The nanobody studied here covers a patch of a Salimicrobium flagellar operon protein made of a strand near the C-terminus, the loop leading into it, and parts of the neighbouring helices and strands. The structures, and every gain, loss or tie described, come from computation rather than measurement.

Target sequence: MEPKIHRSYHPMPLDVNRERSKPKETDRSFQEVLGQQLTLSKHARQRLEERNIEIPSEQWNKIGEKLTEAKRKGVRDSLVLTKEAVLVVNTNSNTVVTAMDKQSANSRLFTNIDGTIIM

Starting nanobody (VHH): QVQLVETGGGLVQTGGSLRLSCKASGRTSSLNAMGWFRQAPGKERDFVAKILWSIDATTYADSVKGRFTISRDNASNMVYLLMNNLKPEDTAVYYCAAPPASLINSYDPDSYDYWGQGTQVTVSS

Structure prediction before any mutation:
């Protein structure tokens, strides 16, 4: 049974809210044309998996949008608070450097963090 | 609508300590962070410290790390700044502040919509 793939090659005038978040090489190239996309460091990915934290692709897209705004406002390193997790993100590289659940972040001192995004 | 009132300022000698308090009132359920700024005469407001409301995570300016501690009391809507080992350079009017939105550049006063009236801290030699 062959998969049906709808062709979408001009994302600029279209559907900026529509995001293809497949982990294939083709999807990566297409997402670069769409603009901002987050990269998970190996460490951050492992932390999310270890803690069984799932962030929906829609929420990843919203986080990317807010990081673009944060970079424009001069934020270099940001916390991102989601419902279940705290992420540390570098806005210049669009990279999630680490992640933790909210219990692990409670009362924690964060150094070298100049911004906060609350989802 | 959030109202912030600082107390606890005063005159202290070098090496001394003060604890500032900020009481938040009004629609405090909309608060997601509280911060402290300070302003010396003729200078811009400088970031001092920030605490996130939901998880009590903290951030400090480099000039105060290890000397100042921000904390809060959830039951009373109070935020505190414990200032130890004070130096003449810490002399300023200290303001507590709260951001309105979900995106906060901690060092930028324009990220904060709600401000207290300020409390003077003077550190003498």
């Amino acid at each position: 049974m062959e998969p049906k793939i709808h062709r979408s090659y001009h994302p600029m005038p279209l559907d900026v809210n529509r995001e293809r978040s497949k982990p294939k090489e083709t999807d990566r190239s297409f997402q670069e044309v769409l603009g901002q996309q987050l990269t998970l460091s190996k460490h951050a990915r492992q932390r999310l998996e270890e803690r069984n934290i799932e962030i929906p692709s829609e929420q990843w897209n919203k986080i990317g949008e807010k990081l673009t705004e944060a970079k424009r406002k001069g934020v270099r390193d940001s916390l991102v608070l989601t419902k279940e997790a705290v992420l540390v993100v570098n806005t210049n590289s669009n990279t999630v450097v680490t992640a933790m659940d909210k219990q692990s972040a409670n009362s924690r001192l964060f150094t070298n963090i100049d911004g906060t995004i609350i989802m | 609508q959030v109202q912030l009132v600082e107390t606890g300022g005063g005159l202290v000698q070098t090496g001394g300590s003060l604890r500032l308090s900020c009481k938040a009132s009004g629609r405090t359920s909309s608060l997601n962070a509280m911060g402290w700024f300070r302003q010396a005469p003729g200078k811009e407001r400088d970031f001092v410290a920030k605490i996130l409301w939901s998880i009590d995570a903290t951030t400090y300016a480099d000039s105060v790390k290890g000397r100042f501690t921000i904390s809060r009391d959830n039951a009373s809507n109070m935020v505190y700044l414990l200032m130890n080992n004070l130096k003449p350079e810490d002399t300023a009017v200290y303001y507590c502040a709260a951001p309105p939105a979900s995106l906060i550049n901690s060092y930028d006063p324009d990220s904060y919509d709600y401000w207290g009236q300020g409390t003077q801290v003077t550190v003498s030699s």

Residues are numbered sequentially along each chain, not by an antibody scheme. All substitutions are in the nanobody, and each mutant is built from and compared with the reference, the best design so far.

## Mutant 1: N105K

Problem: In CDR3, N105 hydrogen-bonds to the backbone of target K73 and rests against target V75. What does N105K do?

Solution: Predicted binding is stronger, and this mutant becomes the reference. Lysine makes the same contacts, while nanobody D56 slips off target S107, so the contacts do not explain the gain.

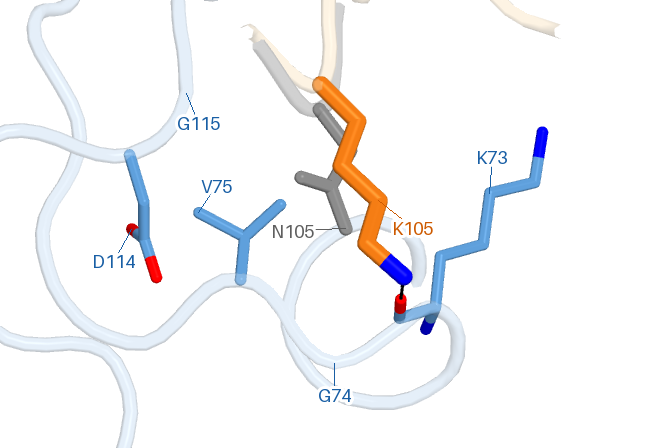
N105K near target K73 and V75, with the old side chain gray, the new one orange and target residues blue. Each close-up shows one of several predicted models, with close polar atoms joined by dashes; the discussion ignores those that don't recur across predictions.

## Mutant 2: I55F+S102L+S106T+Y107D

Problem: CDR2's I55 touches target L81 and makes a backbone hydrogen bond with target S107. In CDR3, S102 and S106 bond through their backbones to target I118 and D114, respectively, and Y107 leans on that D114. How does I55F+S102L+S106T+Y107D fare?

Solution: Predicted binding is much weaker, and no reliable pose emerges. Any of the four substitutions could be responsible.

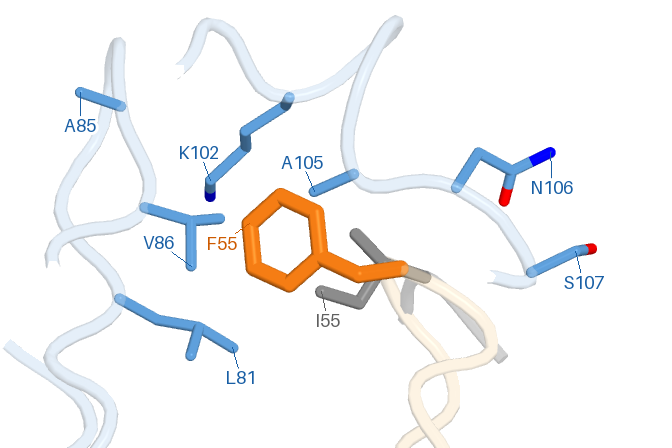
I55F, laid onto the earlier design's pose, near target L81, K102 and S107.

## Mutant 3: N32I+A57Y+T58L+S102L

Problem: N32 in CDR1 and S102 both meet target I118. In CDR2, A57 touches target F110, and T58 pairs its backbone with target R108 and F110. What follows from N32I+A57Y+T58L+S102L?

Solution: The mutant underperforms badly in silico, with no trustworthy placement. The added bulk may crowd the interface, though no single substitution can be blamed.

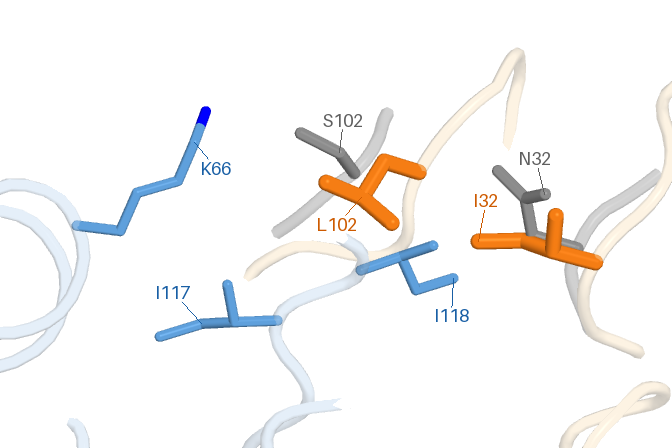
S102L and N32I, laid onto the earlier design's pose, beside target K66, I117 and I118.

## Mutant 4: L103I

Problem: CDR3's L103 sits between E69 and A70 of a target helix and I117 of the target strand. Does L103I change anything?

Solution: The predicted effect is neutral, and leucine stays. Isoleucine keeps those contacts and also reaches target K66, suggesting that either aliphatic shape fills the space adequately.

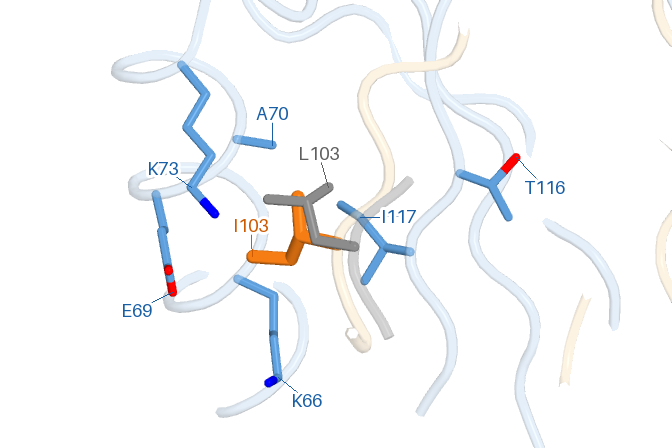
L103I among target K66, E69, A70 and I117.

## Mutant 5: I104V

Problem: I104 in CDR3 lies against target T116, and their backbones are hydrogen-bonded. What happens with I104V?

Solution: The modelled interface deteriorates sharply, leaving no dependable pose. Valine is only one carbon smaller, so the fuller side chain may be needed to seat CDR3 on the strand.

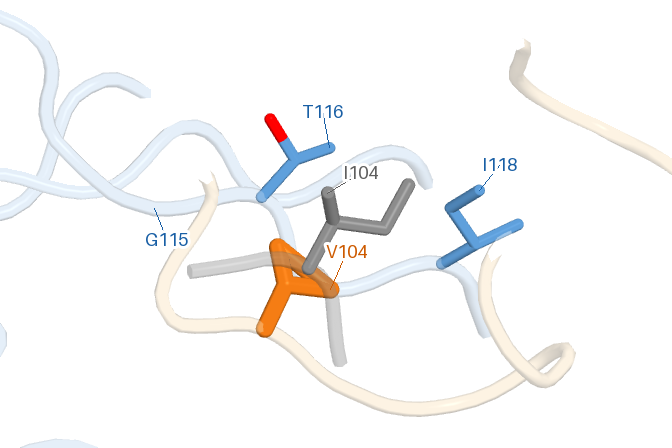
I104V beside target G115, T116 and I118.

## Mutant 6: S54V+A57G+K105S+Y107R

Problem: CDR2's S54 grazes target L81, A57 touches target F110, K105 engages target K73 and V75, and Y107 meets target D114. What is the effect of S54V+A57G+K105S+Y107R?

Solution: The combination is predicted to impair binding severely, and the complex cannot be modelled with confidence. Trimming positions 57 and 105 could cost packing, but their effects cannot be separated from the others.

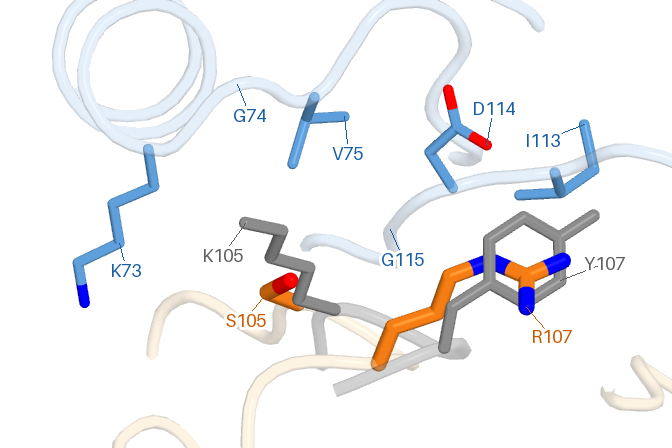
K105S and Y107R near target K73, V75 and D114.

## Mutant 7: N32Y

Problem: N32 lies against target I118 at the edge of the interface. How does an aromatic ring, N32Y, perform there?

Solution: The predicted effect is strongly negative, with no convincing pose. Tyrosine might seem a natural partner for isoleucine, but it may be too large for the space, or may disturb the nanobody's own loops.

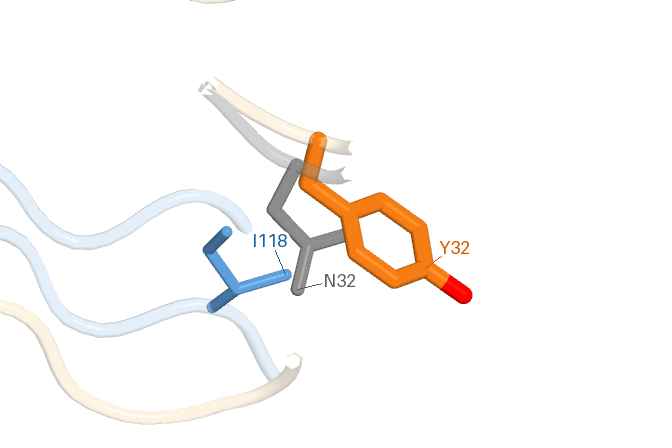
N32Y, laid onto the earlier design's pose, next to target I118.

## Mutant 8: S106D

Problem: Nanobody S106 holds target D114 through a backbone hydrogen bond. What does S106D do beside this acidic residue?

Solution: The modelled interface improves, and the mutant is the new reference. Aspartate keeps the backbone bond, fits against target D114 and G115, and hydrogen-bonds to target T116. Nanobody T59 also gains contact with target F110. The longer polar reach probably outweighs any charge repulsion.

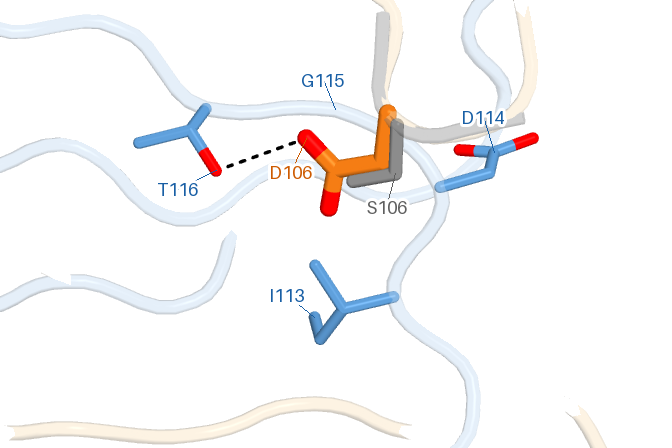
S106D alongside target D114, G115 and T116.

## Mutant 9: L52I+A57V+T58P+T59N

Problem: In CDR2, L52 touches target T116, A57 touches target F110, T58 pairs with the backbone of target R108 and F110, and T59 contacts target F110 and I113. How does L52I+A57V+T58P+T59N compare?

Solution: It outperforms the reference in silico, and all four substitutions carry forward. I52 still meets target T116, V57 spans target A105 and F110, and N59 bonds to the backbone of target I113. P58 gives up the backbone pairing and only brushes the target loop. Nanobody I55 loses its bond to target S107, and K105 its packing on target K73, but D56 now hydrogen-bonds to target N106 and S107. The gain may come from this reseating of CDR2 as a whole.

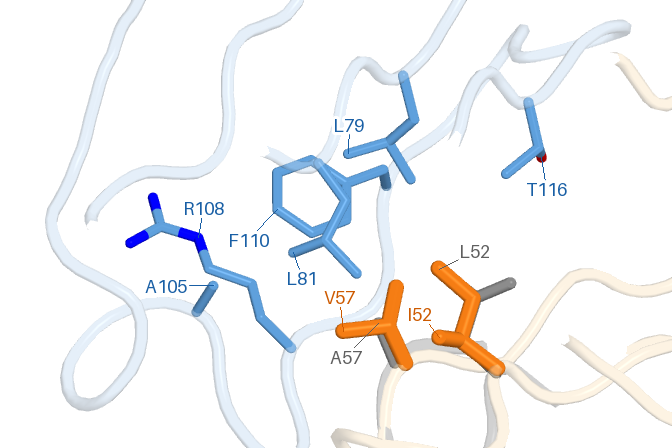
A57V and L52I near target A105, F110 and T116.

## Mutant 10: D56E

Problem: D56 in CDR2 bonds to target N106 through backbone, and to target S107 through both backbone and side chain. What does the longer acid of D56E do?

Solution: Predicted binding is weaker. Glutamate retains only the backbone bond with target S107, although nanobody I55 regains its own bond there and I52 reaches target L81. Aspartate's length seems better matched to this turn.

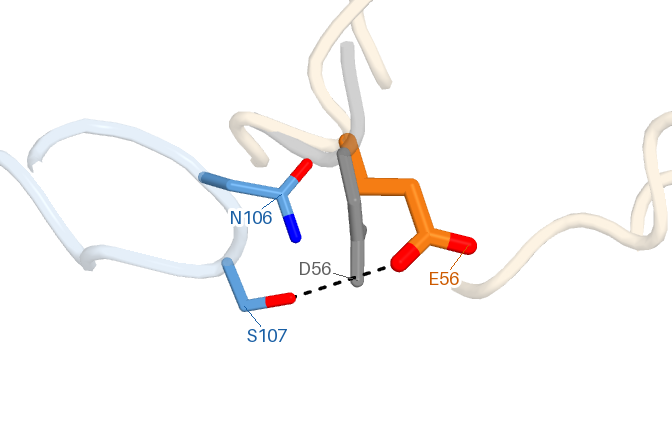
D56E beside target N106 and S107.

## Mutant 11: S102T

Problem: Nanobody S102 hydrogen-bonds to target K66 and to the backbone of target I118. Does the extra methyl of S102T matter?

Solution: The mutant underperforms by a wide margin in silico. Both bonds survive, and nanobody K105 gains packing on target K73, so the contacts offer no explanation. Branching might strain this part of CDR3.

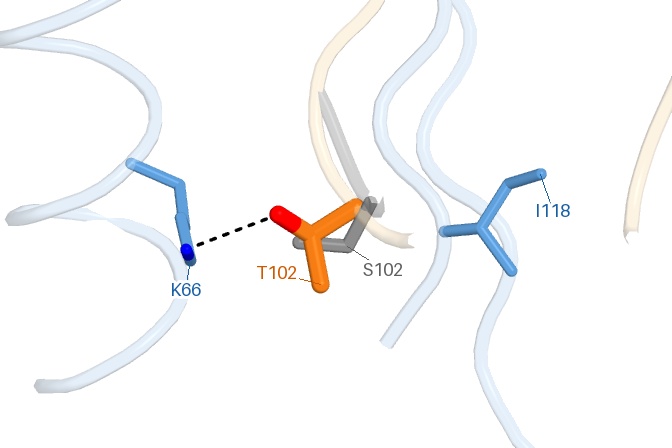
S102T with target K66 and I118.

## Mutant 12: L103A

Problem: L103 contacts target E69, A70 and I117. What comes of shortening it with L103A?

Solution: The predicted effect is large and negative. Alanine loses that packing, leaving a backbone-mediated bond to target K73, and nanobody S102 loses its bond to target I118. The side chain apparently helps hold CDR3 against the strand.

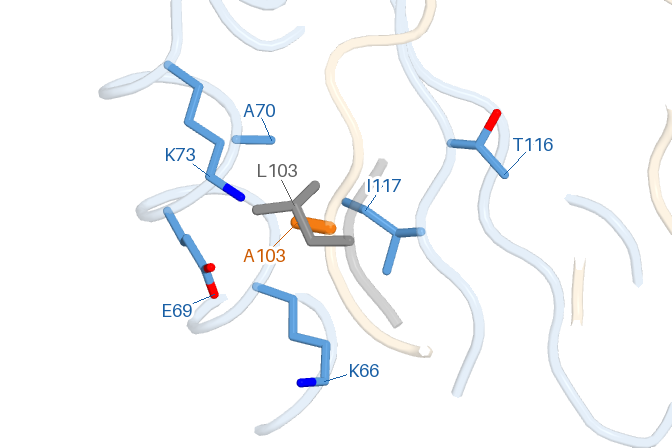
L103A facing target E69, A70, K73 and I117.

## Mutant 13: L103F

Problem: How does L103F do in the same space among target E69, A70 and I117?

Solution: Predicted binding is far weaker. The ring touches target A70, V75 and I117 but leaves E69, and nanobody S102 loses its bond to target K66. Nanobody I52 picks up target L81. Together with the isoleucine and alanine mutants, this suggests a pocket sized for a medium aliphatic side chain.

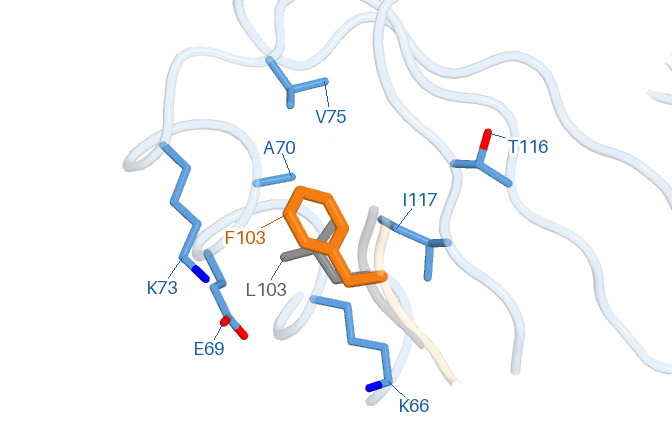
L103F among target E69, A70, V75 and I117.

## Mutant 14: N32K+D56S+L103F+D106S

Problem: N32 touches target I118, D56 holds target N106 and S107, L103 fills the pocket by target I117, and D106 engages target D114 to T116. What does N32K+D56S+L103F+D106S yield?

Solution: The modelled interface deteriorates greatly, and no pose is credible. L103F is unfavorable alone and D106S undoes an earlier gain, so little can be learned about the other two.

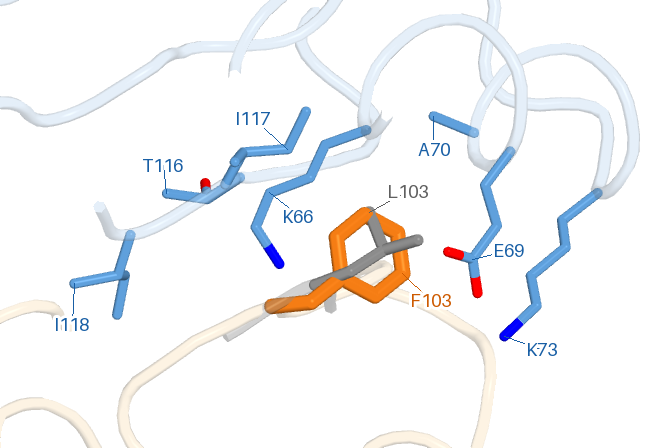
L103F in this combination, near target E69, A70 and I117.

## Mutant 15: P58D

Problem: CDR2's P58 only skims target R108 and L109. How does a charged replacement, P58D, fare?

Solution: It is predicted to impair binding heavily. D58 hydrogen-bonds to target S107, and nanobody I55 and V57 gain contacts with target A105 and N106, respectively. However, nanobody D56 loses most of its hold on target N106 and S107. Removing proline may reshape the loop, with the two aspartates perhaps competing for one partner.

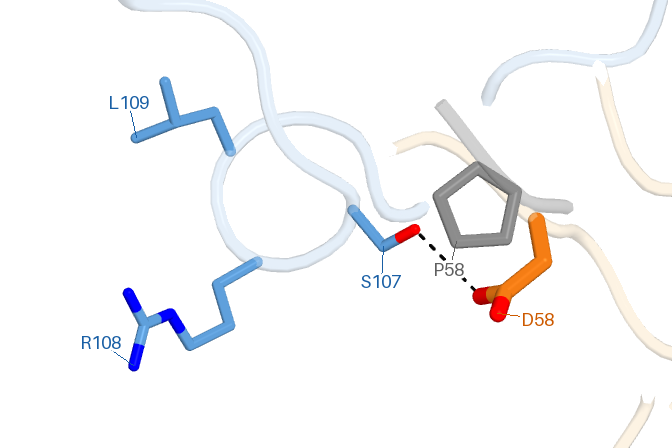
P58D near target S107, R108 and L109.

## Mutant 16: D106Q

Problem: Nanobody D106 lies along target D114 and G115, bonding to D114 and T116. What happens when D106Q removes its charge?

Solution: Predicted binding is about the same, so aspartate remains. Glutamine keeps both bonds and adds one to the backbone of target I113, which nanobody N59 loses. Nanobody I55 gains contact with target N106. Polar reach toward target T116 seems to matter more than charge.

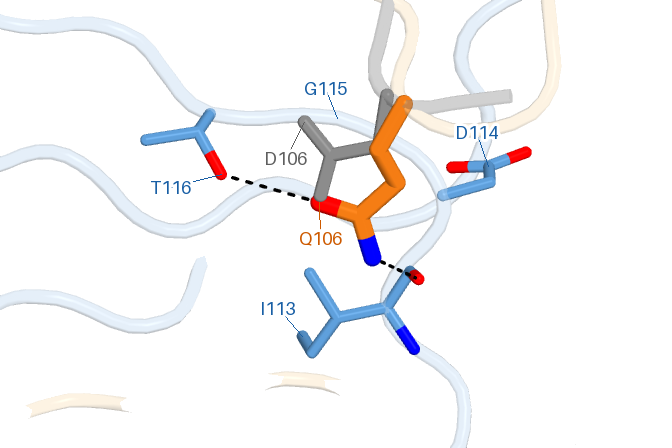
D106Q alongside target I113, D114 and T116.

## Mutant 17: P58T

Problem: P58 has only glancing contact with target R108 and L109. What does restoring the original residue, P58T, do?

Solution: The predicted effect is sharply negative. Threonine does not recover its former backbone pairing and makes no lasting target contact. Nanobody D56 loses a bond to target S107, and I52 shifts from target T116 to L81. Since both replacements disturb D56, proline probably serves to shape this version of CDR2.

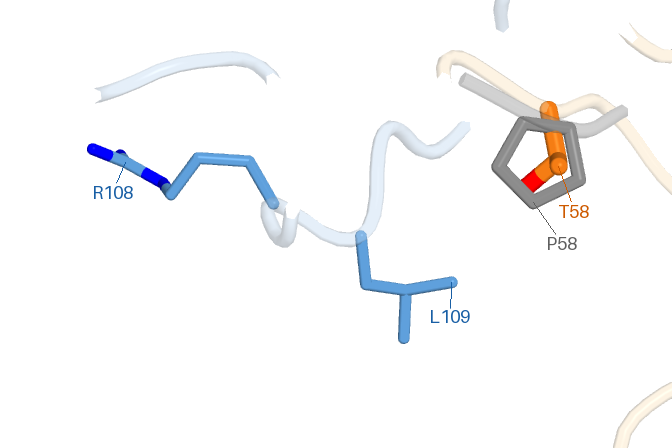
P58T near target R108 and L109.

## Mutant 18: P100S

Problem: P100 in CDR3 has no persistent contact with the target. Does P100S make a difference?

Solution: It is predicted to improve binding and becomes the reference. Serine makes no lasting target contact either, so the cause is unclear. A freer backbone may help the following residues settle on the strand.

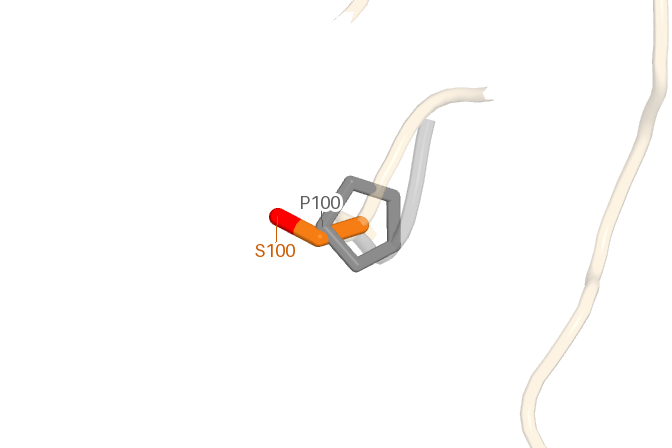
P100S, with no target residue close enough to be drawn.

## What this target wants from a binder

The best design overall is mutant 18, which carries L52I+A57V+T58P+T59N+P100S+N105K+S106D. Its modelled interface is confident, and its predicted binding is much stronger than that of the starting nanobody.

Final sequence: QVQLVETGGGLVQTGGSLRLSCKASGRTSSLNAMGWFRQAPGKERDFVAKIIWSIDVPNYADSVKGRFTISRDNASNMVYLLMNNLKPEDTAVYYCAAPSASLIKDYDPDSYDYWGQGTQVTVSS

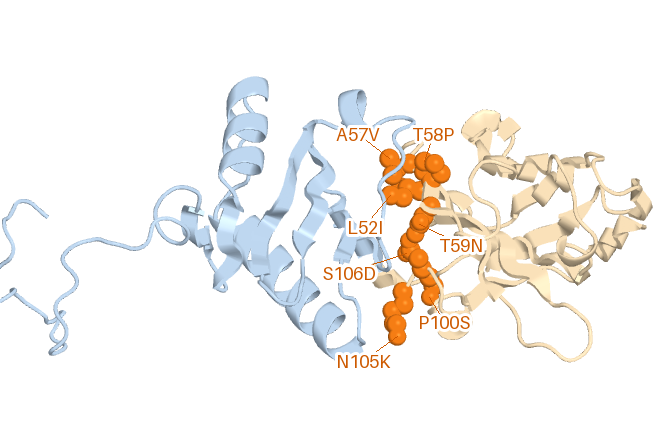
The final complex, with the target pale blue, the nanobody pale orange and side chains that differ from the start as orange spheres.

The predictions favor a CDR3 that runs along target D114 to I118, held by backbone hydrogen bonds from nanobody positions 102, 104 and 106. They prefer serine at 102, leucine or isoleucine at 103 between the target's helix and strand, and isoleucine at 104. Lysine suits 105, beside target K73 and V75, while 106 does well with aspartate or glutamine, both of which reach target T116. Just outside the interface, serine is preferred to proline at 100.

In CDR2, the predictions favor aspartate at 56 for target N106 and S107, apparently supported by proline at 58. I52, V57 and N59 belong to the same arrangement, though their individual value is untested. Nanobody K50, I55 and Y60 complete the modelled interface, meeting target T116, L81 and L109, respectively.

The predictions argue against an aromatic ring at nanobody position 32 or 103, a smaller side chain at 103 or 104, a longer acid at 56, threonine at 102, and replacing the proline at 58. Close fit and loop shape appear to count for more here than added bulk, and even a one-carbon change can carry a large predicted cost.